# Mutations at the interface of a minibinder and a macroglobulin domain-containing protein

The target was a macroglobulin domain-containing protein from unclassified Candidatus Rokubacteria.

Target sequence: MAALVGVLLLAGTAGAQNFAAVGWEKFFALDWEAAAHRGRPVVRGHVVNEYGAPATRIQLLVEGLDGAGAVVATTIAHVWSEVQPGGRAYFEVAAPGQAGTYRVSVLSWERIEAGGDHQ

Starting binder sequence: MDEVTMTADGWTLTVRVEPTGDPGRAHLHQRITDPDGRTRVEFHAFIPPEAAAELLARVAARFRLLADDIRRNPRRWRRLVRREVMRLIREALR

In silico complex, binder last:
């Protein structure tokens, strides 16, 4: 039994293979909730930049799920501000499909060096 | 993993698509590098694999059509590619 516990501890070092199992989660953390704003359902929270470089034009995919876990509606939450490494930004969108269960993920972002032409 | 790399007038565009642990999402990574080797733009997206494959094909075709424009106006090229990527993302989400 002790040898099996030792193997589990070594499995913790195997967690360094996050790149194979995890996509956007190696770049951002999400902290969000389903809530109500003036009686209307919303999905709101923060995206934390763990990317290591400034991130701009962050888009979050917000999916409404039915009781079987199927996607029944989608929307995009936009973060227009630049988010510095270790920084966070707020987002809030109308909850898609009044589904009651939601899933949020990072869809896309940009990094622009000084002198970029977007504004 | 699929990748397209194109260079014009010292500017380099790289678009790479990698699988993730989620079969419904591929990681698309675009870089534009100037003649001094400095990265000027990076774009990351996590989109369905079929949309990513379509984007790679479109970037390759569009590069051949716009090679002279890239040489003359590399900043305009990066805007066009960014817009096309965003269009394909929006289409894939509908």
């Amino acid at each position: 039994m002790a040898a099996l516990v030792g193997v589990l501890l070594l499995a913790g070092t195997a967690g360094a293979q996050n790149f194979a199992a995890v996509g956007w989660e190696k770049f951002f953390a999400l902290d969000w909730e389903a809530a109500a704003h003036r009686g209307r359902p919303v999905v709101r929270g923060h995206v934390v930049n763990e990317y290591g470089a400034p991130a701009t034009r962050i888009q979050l995919l917000v999916e409404g799920l039915d009781g079987a876990g199927a996607v029944v509606a989608t929307t995009i939450a936009h973060v227009w501000s630049e988010v510095q490494p270790g920084g966070r930004a707020y987002f809030e969108v109308a909850a898609p499909g009044q589904a009651g269960t939601y899933r949020v993920s990072v869809l896309s972002w940009e990094r622009i060096e000084a002198g970029g032409d977007h504004q | 993993m699929d990748e397209v790399t194109m260079t014009a007038d010292g500017w380099t565009l790289t678009v790479r698509v990698e699988p993730t642990g989620d079969p419904g999402r591929a990681h698309l990574h675009q870089r534009i590098t100037d003649p001094d080797g400095r990265t000027r733009v990076e774009f990351h997206a996590f989109i369905p694999p079929e949309a990513a494959a379509e984007l790679l094909a479109r970037v390759a075709a569009r590069f051949r059509l716009l090679a002279d424009d890239i040489r003359r106006n590399p900043r305009r090229w990066r805007r066009l590619v960014r817009r096309e990527v965003m269009r394909l993302i929006r289409e894939a989400l509908r």

Every structure and binding outcome here was predicted from a modelled interface, not measured.

## The pairing strand and its surroundings

Candidate 1 changed the binder from F to Y at position 43 and A to Y at position 45, both in strand 4. F43 had rested against target S108 and E110, while A45 had grazed target L107 and S108. Predicted affinity fell sharply from that of the starting design, which remained the baseline. In a shifted pose, Y43 touched only E110 and Y45 met S108. The two larger side chains may have crowded this face of the strand.

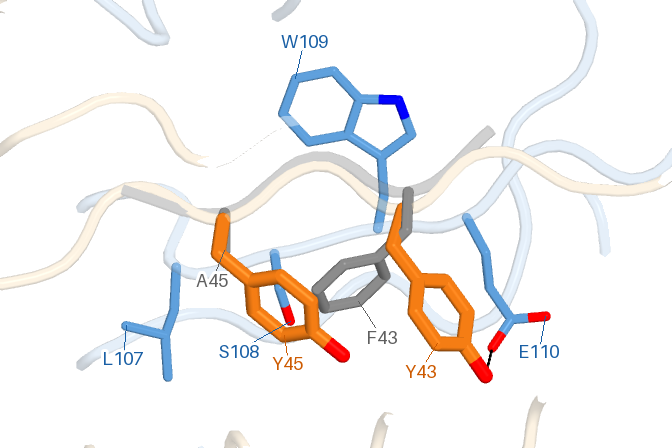
F to Y at position 43 and A to Y at position 45, with old side chains gray, new ones orange and target L107 to E110 blue. The close-ups each come from a single predicted structure, whose polar contacts are dashed; the description keeps to bonds found in a majority of the models.

Candidate 2 carried E to Y at position 42 and H to Y at position 44. These strand 4 residues had paired their backbones with target R111 and W109, respectively, and both had hydrogen-bonded to target Y51. E42 had also formed a salt bridge with R111. By the model, the candidate was far less likely to bind. Backbone pairing survived, but the bridge and both Y51 bonds vanished, suggesting that the rings were poor substitutes for these polar contacts.

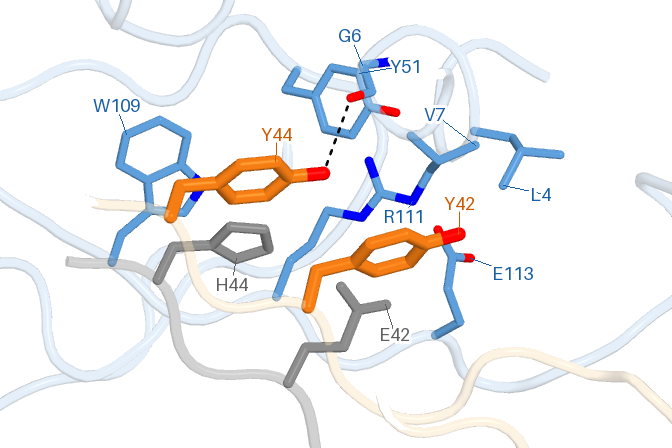
E to Y at position 42 and H to Y at position 44, with target Y51, W109, R111 and E113.

Candidate 3 combined R to Y at position 25, in a loop, with R to W at position 79, in helix 2. R25 had hydrogen-bonded to target S105 and the V106 backbone, whereas R79 had no lasting contact. The pair was expected to hurt. Y25 only brushed target L61 and E63, and W79 found no partner, so the lost loop bonds were a plausible cause.

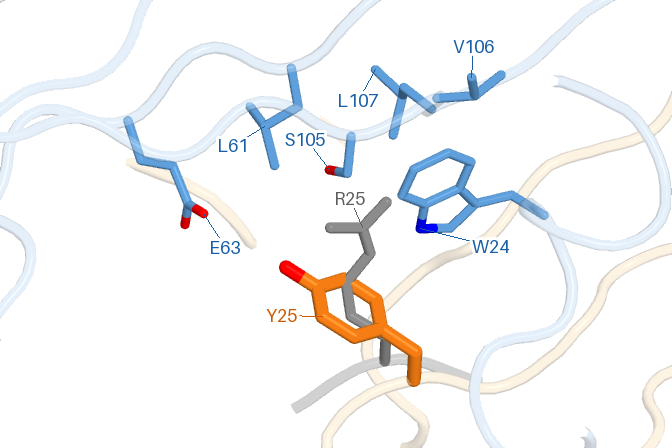
R to Y at position 25, with target L61, E63, S105 and V106.

Candidate 4 introduced E to W at position 42, R to E at positions 75 and 79, and M to F at position 86. E42 had engaged target Y51 and R111, M86 had grazed target Q59 and S108, and neither arginine had a steady partner. The set was predicted to be harmless but no better, and was not kept. W42 gave up the side-chain polar bonds and lay against target R111 and E113. A bridge from E79 to target R57 and packing of F86 on Q59 may have compensated.

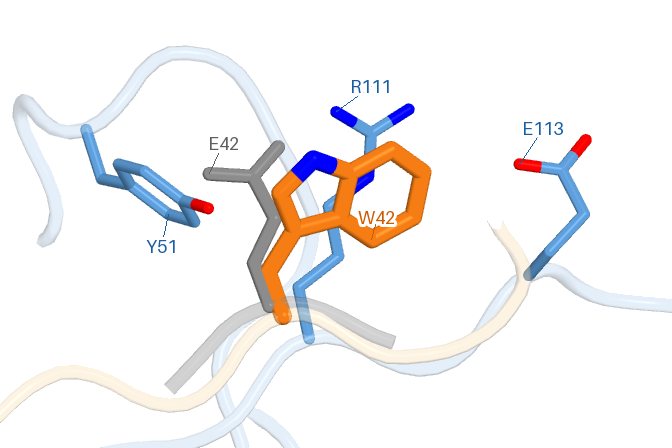
E to W at position 42, with target Y51, R111 and E113.

Candidate 5 reversed two charges, with E to K at position 42 and R to E at position 82 in helix 2. The original residues had bridged to target R111 and E110, respectively. Predicted affinity fell steeply. E82 gained a bridge to target R57, but K42 put a positive charge beside R111, and binder R40 lost its backbone bond to target E113. Repulsion may have loosened that end of the strand.

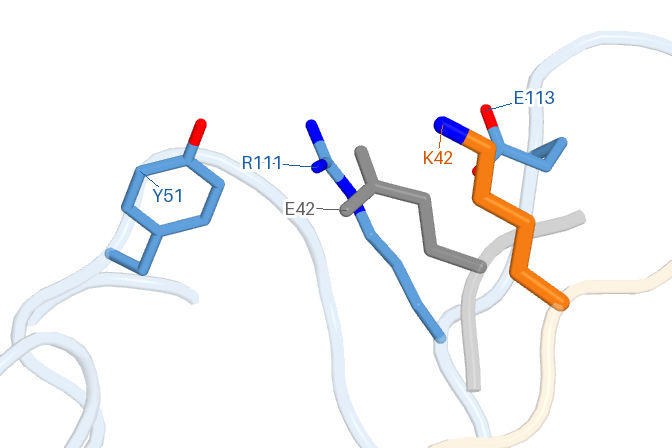
E to K at position 42, with target Y51, R111 and E113.

Candidate 6 made E to D at position 42, F to H at position 43 and R to E at position 78. E42 had contacted target Y51 and R111, F43 had covered target S108 and E110, and R78 had no steady contact. The mutations were predicted to be harmful. Although E78 bridged to target R57, D42 lacked the R111 bridge and Y51 bond, and H43 hardly reached the target. Both strand replacements may have been too small.

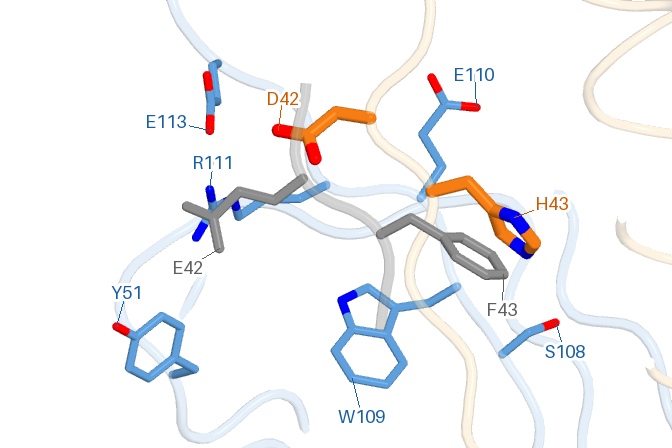
E to D at position 42 and F to H at position 43, with target Y51, S108, E110 and R111.

## The strand end and the loop near target W24

Candidate 7 carried F to Q at position 46 and R to G at position 79. F46, in strand 4, had sat among target G23, W24, F27 and W109 and paired with the target L107 backbone, while R79 had no steady partner. Predicted affinity rose, and this became the baseline. Q46 kept the backbone bond and the G23 and W24 contacts. As the pose shifted, binder T20 gained a backbone bond to target V22, binder R25 bridged to target E25, and binder H27 met target W109. The slimmer glutamine may have allowed this seating, though its effect was not separated from that of G79.

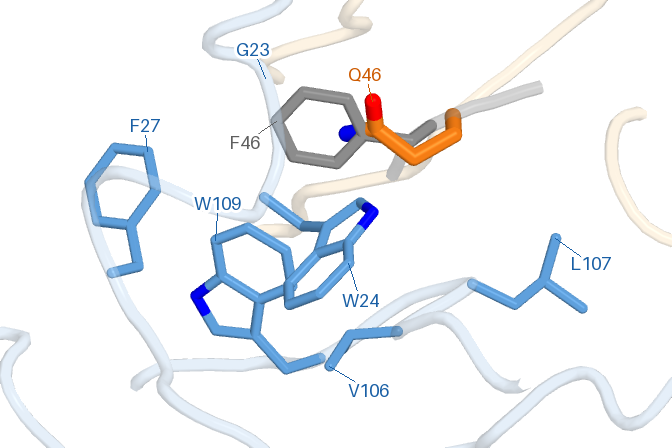
F to Q at position 46, with target G23, W24, F27, L107 and W109.

Candidate 8 changed A to G at position 45 and Q to E at position 46. In the new baseline, A45 had rested on target S108, and Q46 on target G23 and W24. The pair was expected to hurt greatly. G45 lost most of its contact, while E46 kept its contacts and added a hydrogen bond to the W24 backbone. Glycine's flexibility in a strand, or the cost of partly burying a charge, could have been responsible.

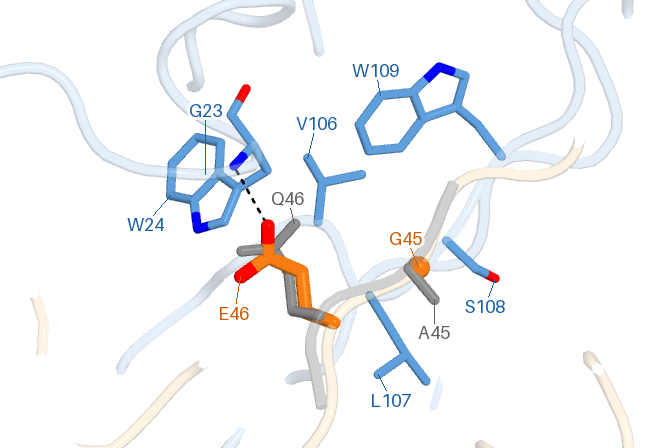
Q to E at position 46 and A to G at position 45, with target G23, W24, L107 and S108.

Candidate 9 combined D to L at position 22, R to F at position 25, T to E at position 39 and E to D at position 42. D22 had touched target A21, T39 had grazed target E113, and R25 and E42 had bridged to target E25 and R111. The model made binding much less likely. The E25 bridge and the backbone bonds to target V22 and E113 disappeared. Binder E39 and D42 both bridged to R111 but also lay near the acidic E113, which probably offset that attraction.

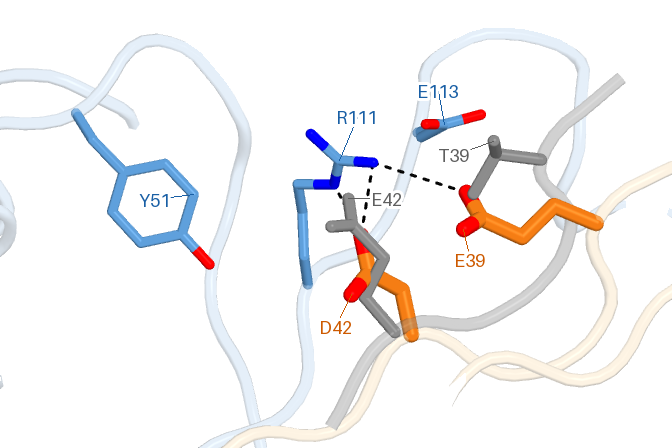
E to D at position 42 and T to E at position 39, with target Y51, R111 and E113.

Candidate 10 made T to L at position 20, R to Q at position 40, A to G at position 45 and R to K at position 78. T20 and R40 had backbone bonds to target V22 and E113, A45 had touched target S108, and R78 had bridged to target E110. Predicted affinity fell. L20 lay against target V22 and G23, but both backbone bonds and the bridge were gone, suggesting weaker anchoring at the edges of the interface.

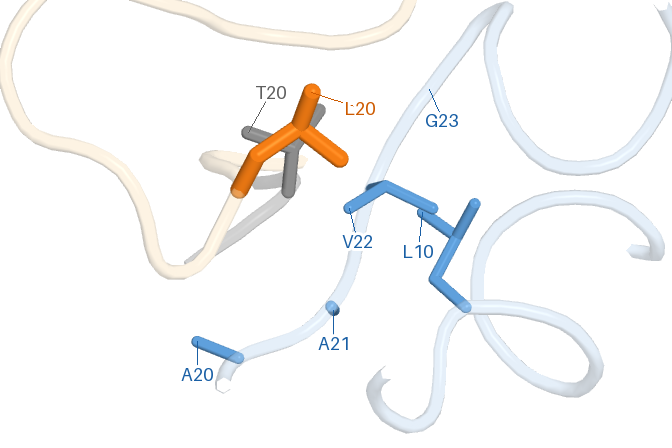
T to L at position 20, with target A20, A21, V22 and G23.

## The binder body and the contacts around target E110

Candidate 11 introduced D to S at position 2, G to A at position 24, V to H at position 41 and V to I at position 59. Only V41, in strand 4, had reached the target, lightly touching R111. The set was predicted to be helpful and was carried forward. H41 hydrogen-bonded to target E110 and leaned on target I112. A polar ring plausibly suited this mixed acidic and hydrophobic patch, although the other mutations may have contributed.

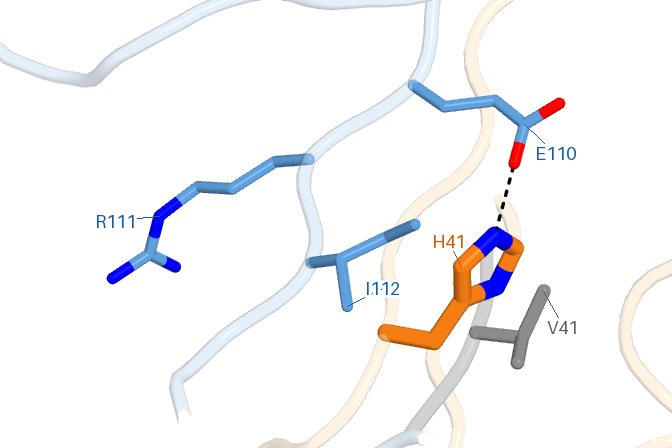
V to H at position 41, with target E110, R111 and I112.

Candidate 12 changed Q to A at position 30 in strand 3, along with D to A at position 36 and W to E at position 77 in loops. None had a lasting target contact. By the model, the candidate was more likely to bind, and it became the baseline. The new residues also stayed clear of the target, so their contacts did not explain the gain. Elsewhere, binder R82 moved its bridge from target E110 to D117, and binder R90 met target R57.

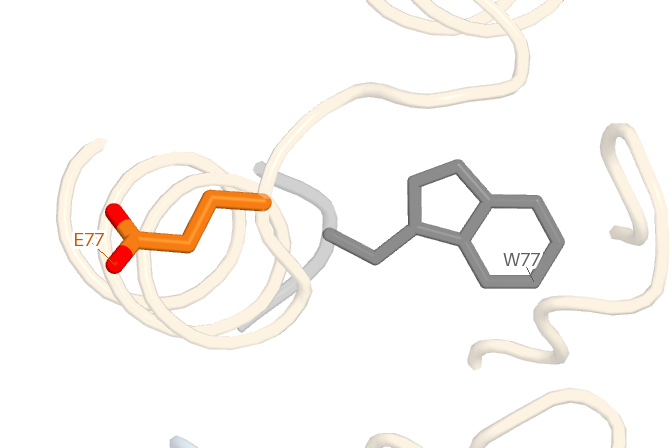
W to E at position 77, with the old binder laid onto the new pose and no target residue near enough to draw.

Candidate 13 carried P to T at position 19, R to T at position 38, R to N at position 40 and F to Q at position 43. P19 had grazed target V22, R38 had hydrogen-bonded to target Q119, R40 had contacted target E113 and G116, and F43 had rested on target E110. The combination was predicted to be very harmful. Q43 still touched E110, but the Q119 bond and the E113 backbone bond were lost. The shorter residues at 38 and 40 probably held this target loop poorly.

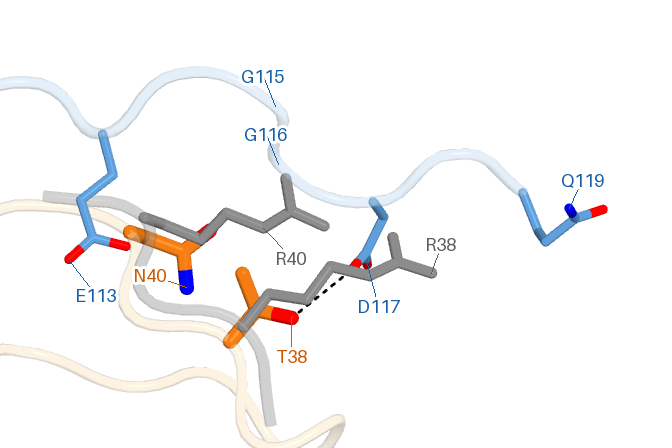
R to N at position 40 and R to T at position 38, with target E113, G116, D117 and Q119.

## The central strand and its two flanks

Candidate 14 made P to H at position 19, R to F at position 25, H to N at position 27 and E to W at position 42. P19 had brushed target V22, binder H27 had lain against target F27 and W109, and R25 and E42 had bridged to target E25 and R111. Predicted affinity fell far below the baseline. The model could not place the binder reliably, so no new contacts could be read. Removing two bridging residues and a packing ring together may have cost too much.

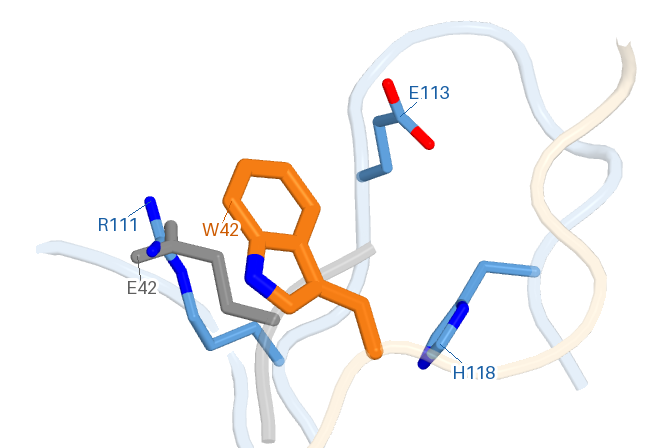
E to W at position 42, with target R111, E113 and H118.

Candidate 15 combined R to F at position 25, F to G at position 43 and R to Y at position 82. The arginines had bridged to target E25 and D117, and F43 had covered target E110. These mutations were expected to hurt severely. None of the replacements made more than a glancing contact, and the pose shifted. The aromatic rings could not replace the charge pairs, and glycine likely weakened the strand.

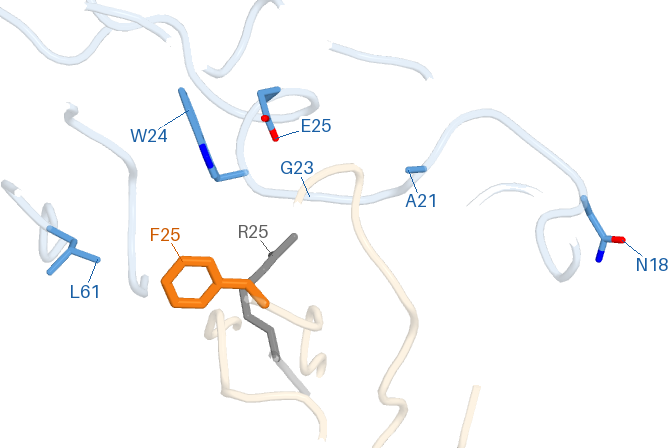
R to F at position 25, with target W24, E25 and L61.

Candidate 16 introduced H to F at position 41, A to P at position 53 and G to D at position 79. H41 had engaged target E110 and I112, A53 in helix 1 had no steady contact, and G79 had grazed target D117. Binding became less likely, by the model. F41 touched E110 without a hydrogen bond, and binder R82 lost its D117 bridge. Either loss could have mattered, as could a proline within a helix.

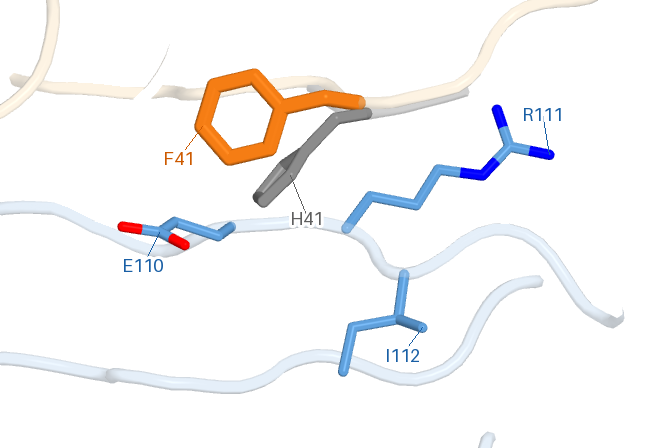
H to F at position 41, with target E110, R111 and I112.

Candidate 17 changed R to K at position 40, H to Y at position 44 and A to S at position 45. R40 had contacted target E113 and G116, H44 had paired with target W109, and A45 had rested on target S108. Predicted affinity fell. K40 nevertheless bridged to target E113 and D117, and Y44 reached target F27. Binder H27 lost its contact with F27, and binder T20 and Q46 left target G23, so the gains may have come at the expense of better packing.

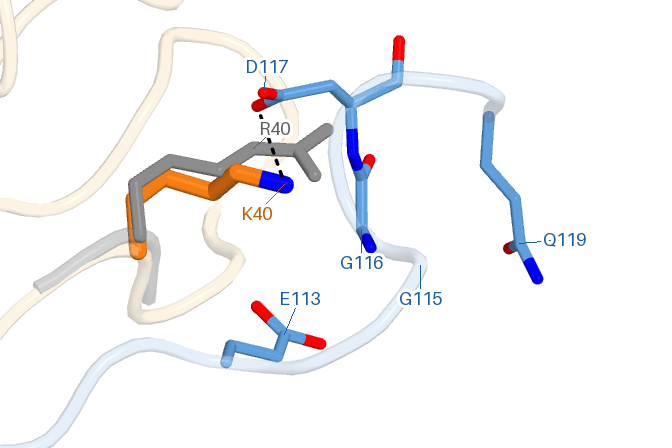
R to K at position 40, with target E113, G116 and D117.

## The whole interface

Candidate 12 was the best design, with a predicted affinity far above the start and a confidently modelled interface. It held all the mutations of candidates 7, 11 and 12.

Final binder sequence: MSEVTMTADGWTLTVRVEPTGDPARAHLHARITDPAGRTRHEFHAQIPPEAAAELLARIAARFRLLADDIRRNPRRERGLVRREVMRLIREALR

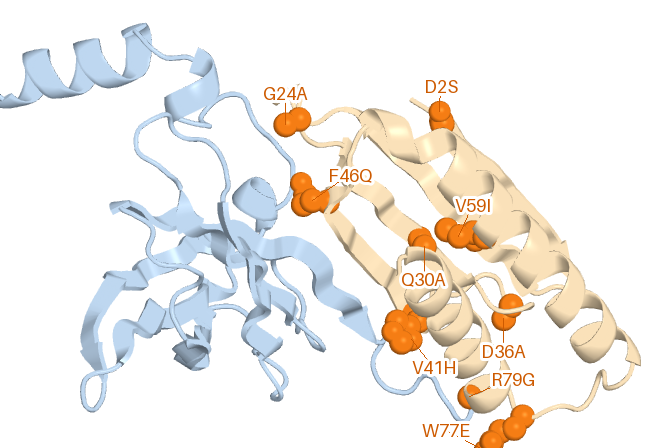
The final complex, with the target pale blue, the binder pale orange and side chains that differ from the start as orange spheres.

The predictions favored a binder strand whose positions 40, 42, 44 and 46 paired with the backbone of target E113, R111, W109 and L107. Along it, they favored arginine at 40, hydrogen-bonding histidine at 41, glutamate at 42 facing target R111, phenylalanine at 43, histidine at 44, small alanine at 45 and neutral glutamine at 46. On one flank, binder T20 paired with target V22, binder R25 answered target E25, and binder H27 lay against target F27 and W109. On the other, binder R38 reached target Q119, and binder R82, R83 and R90 supplied positive charge for target D117 and E110.

Because mutations always came in groups, these single-position preferences remained inferences. The predictions disfavored candidates with an aromatic residue at 25, glycine in the pairing strand, tyrosine at 43 to 45, lysine or aspartate at 42, glutamate at 46, or a replacement for binder R40. Tryptophan at 42 was tolerated in only one of two combinations. Overall, the model favored keeping the backbone pairing and both flanks seated over adding salt bridges or large rings at their expense.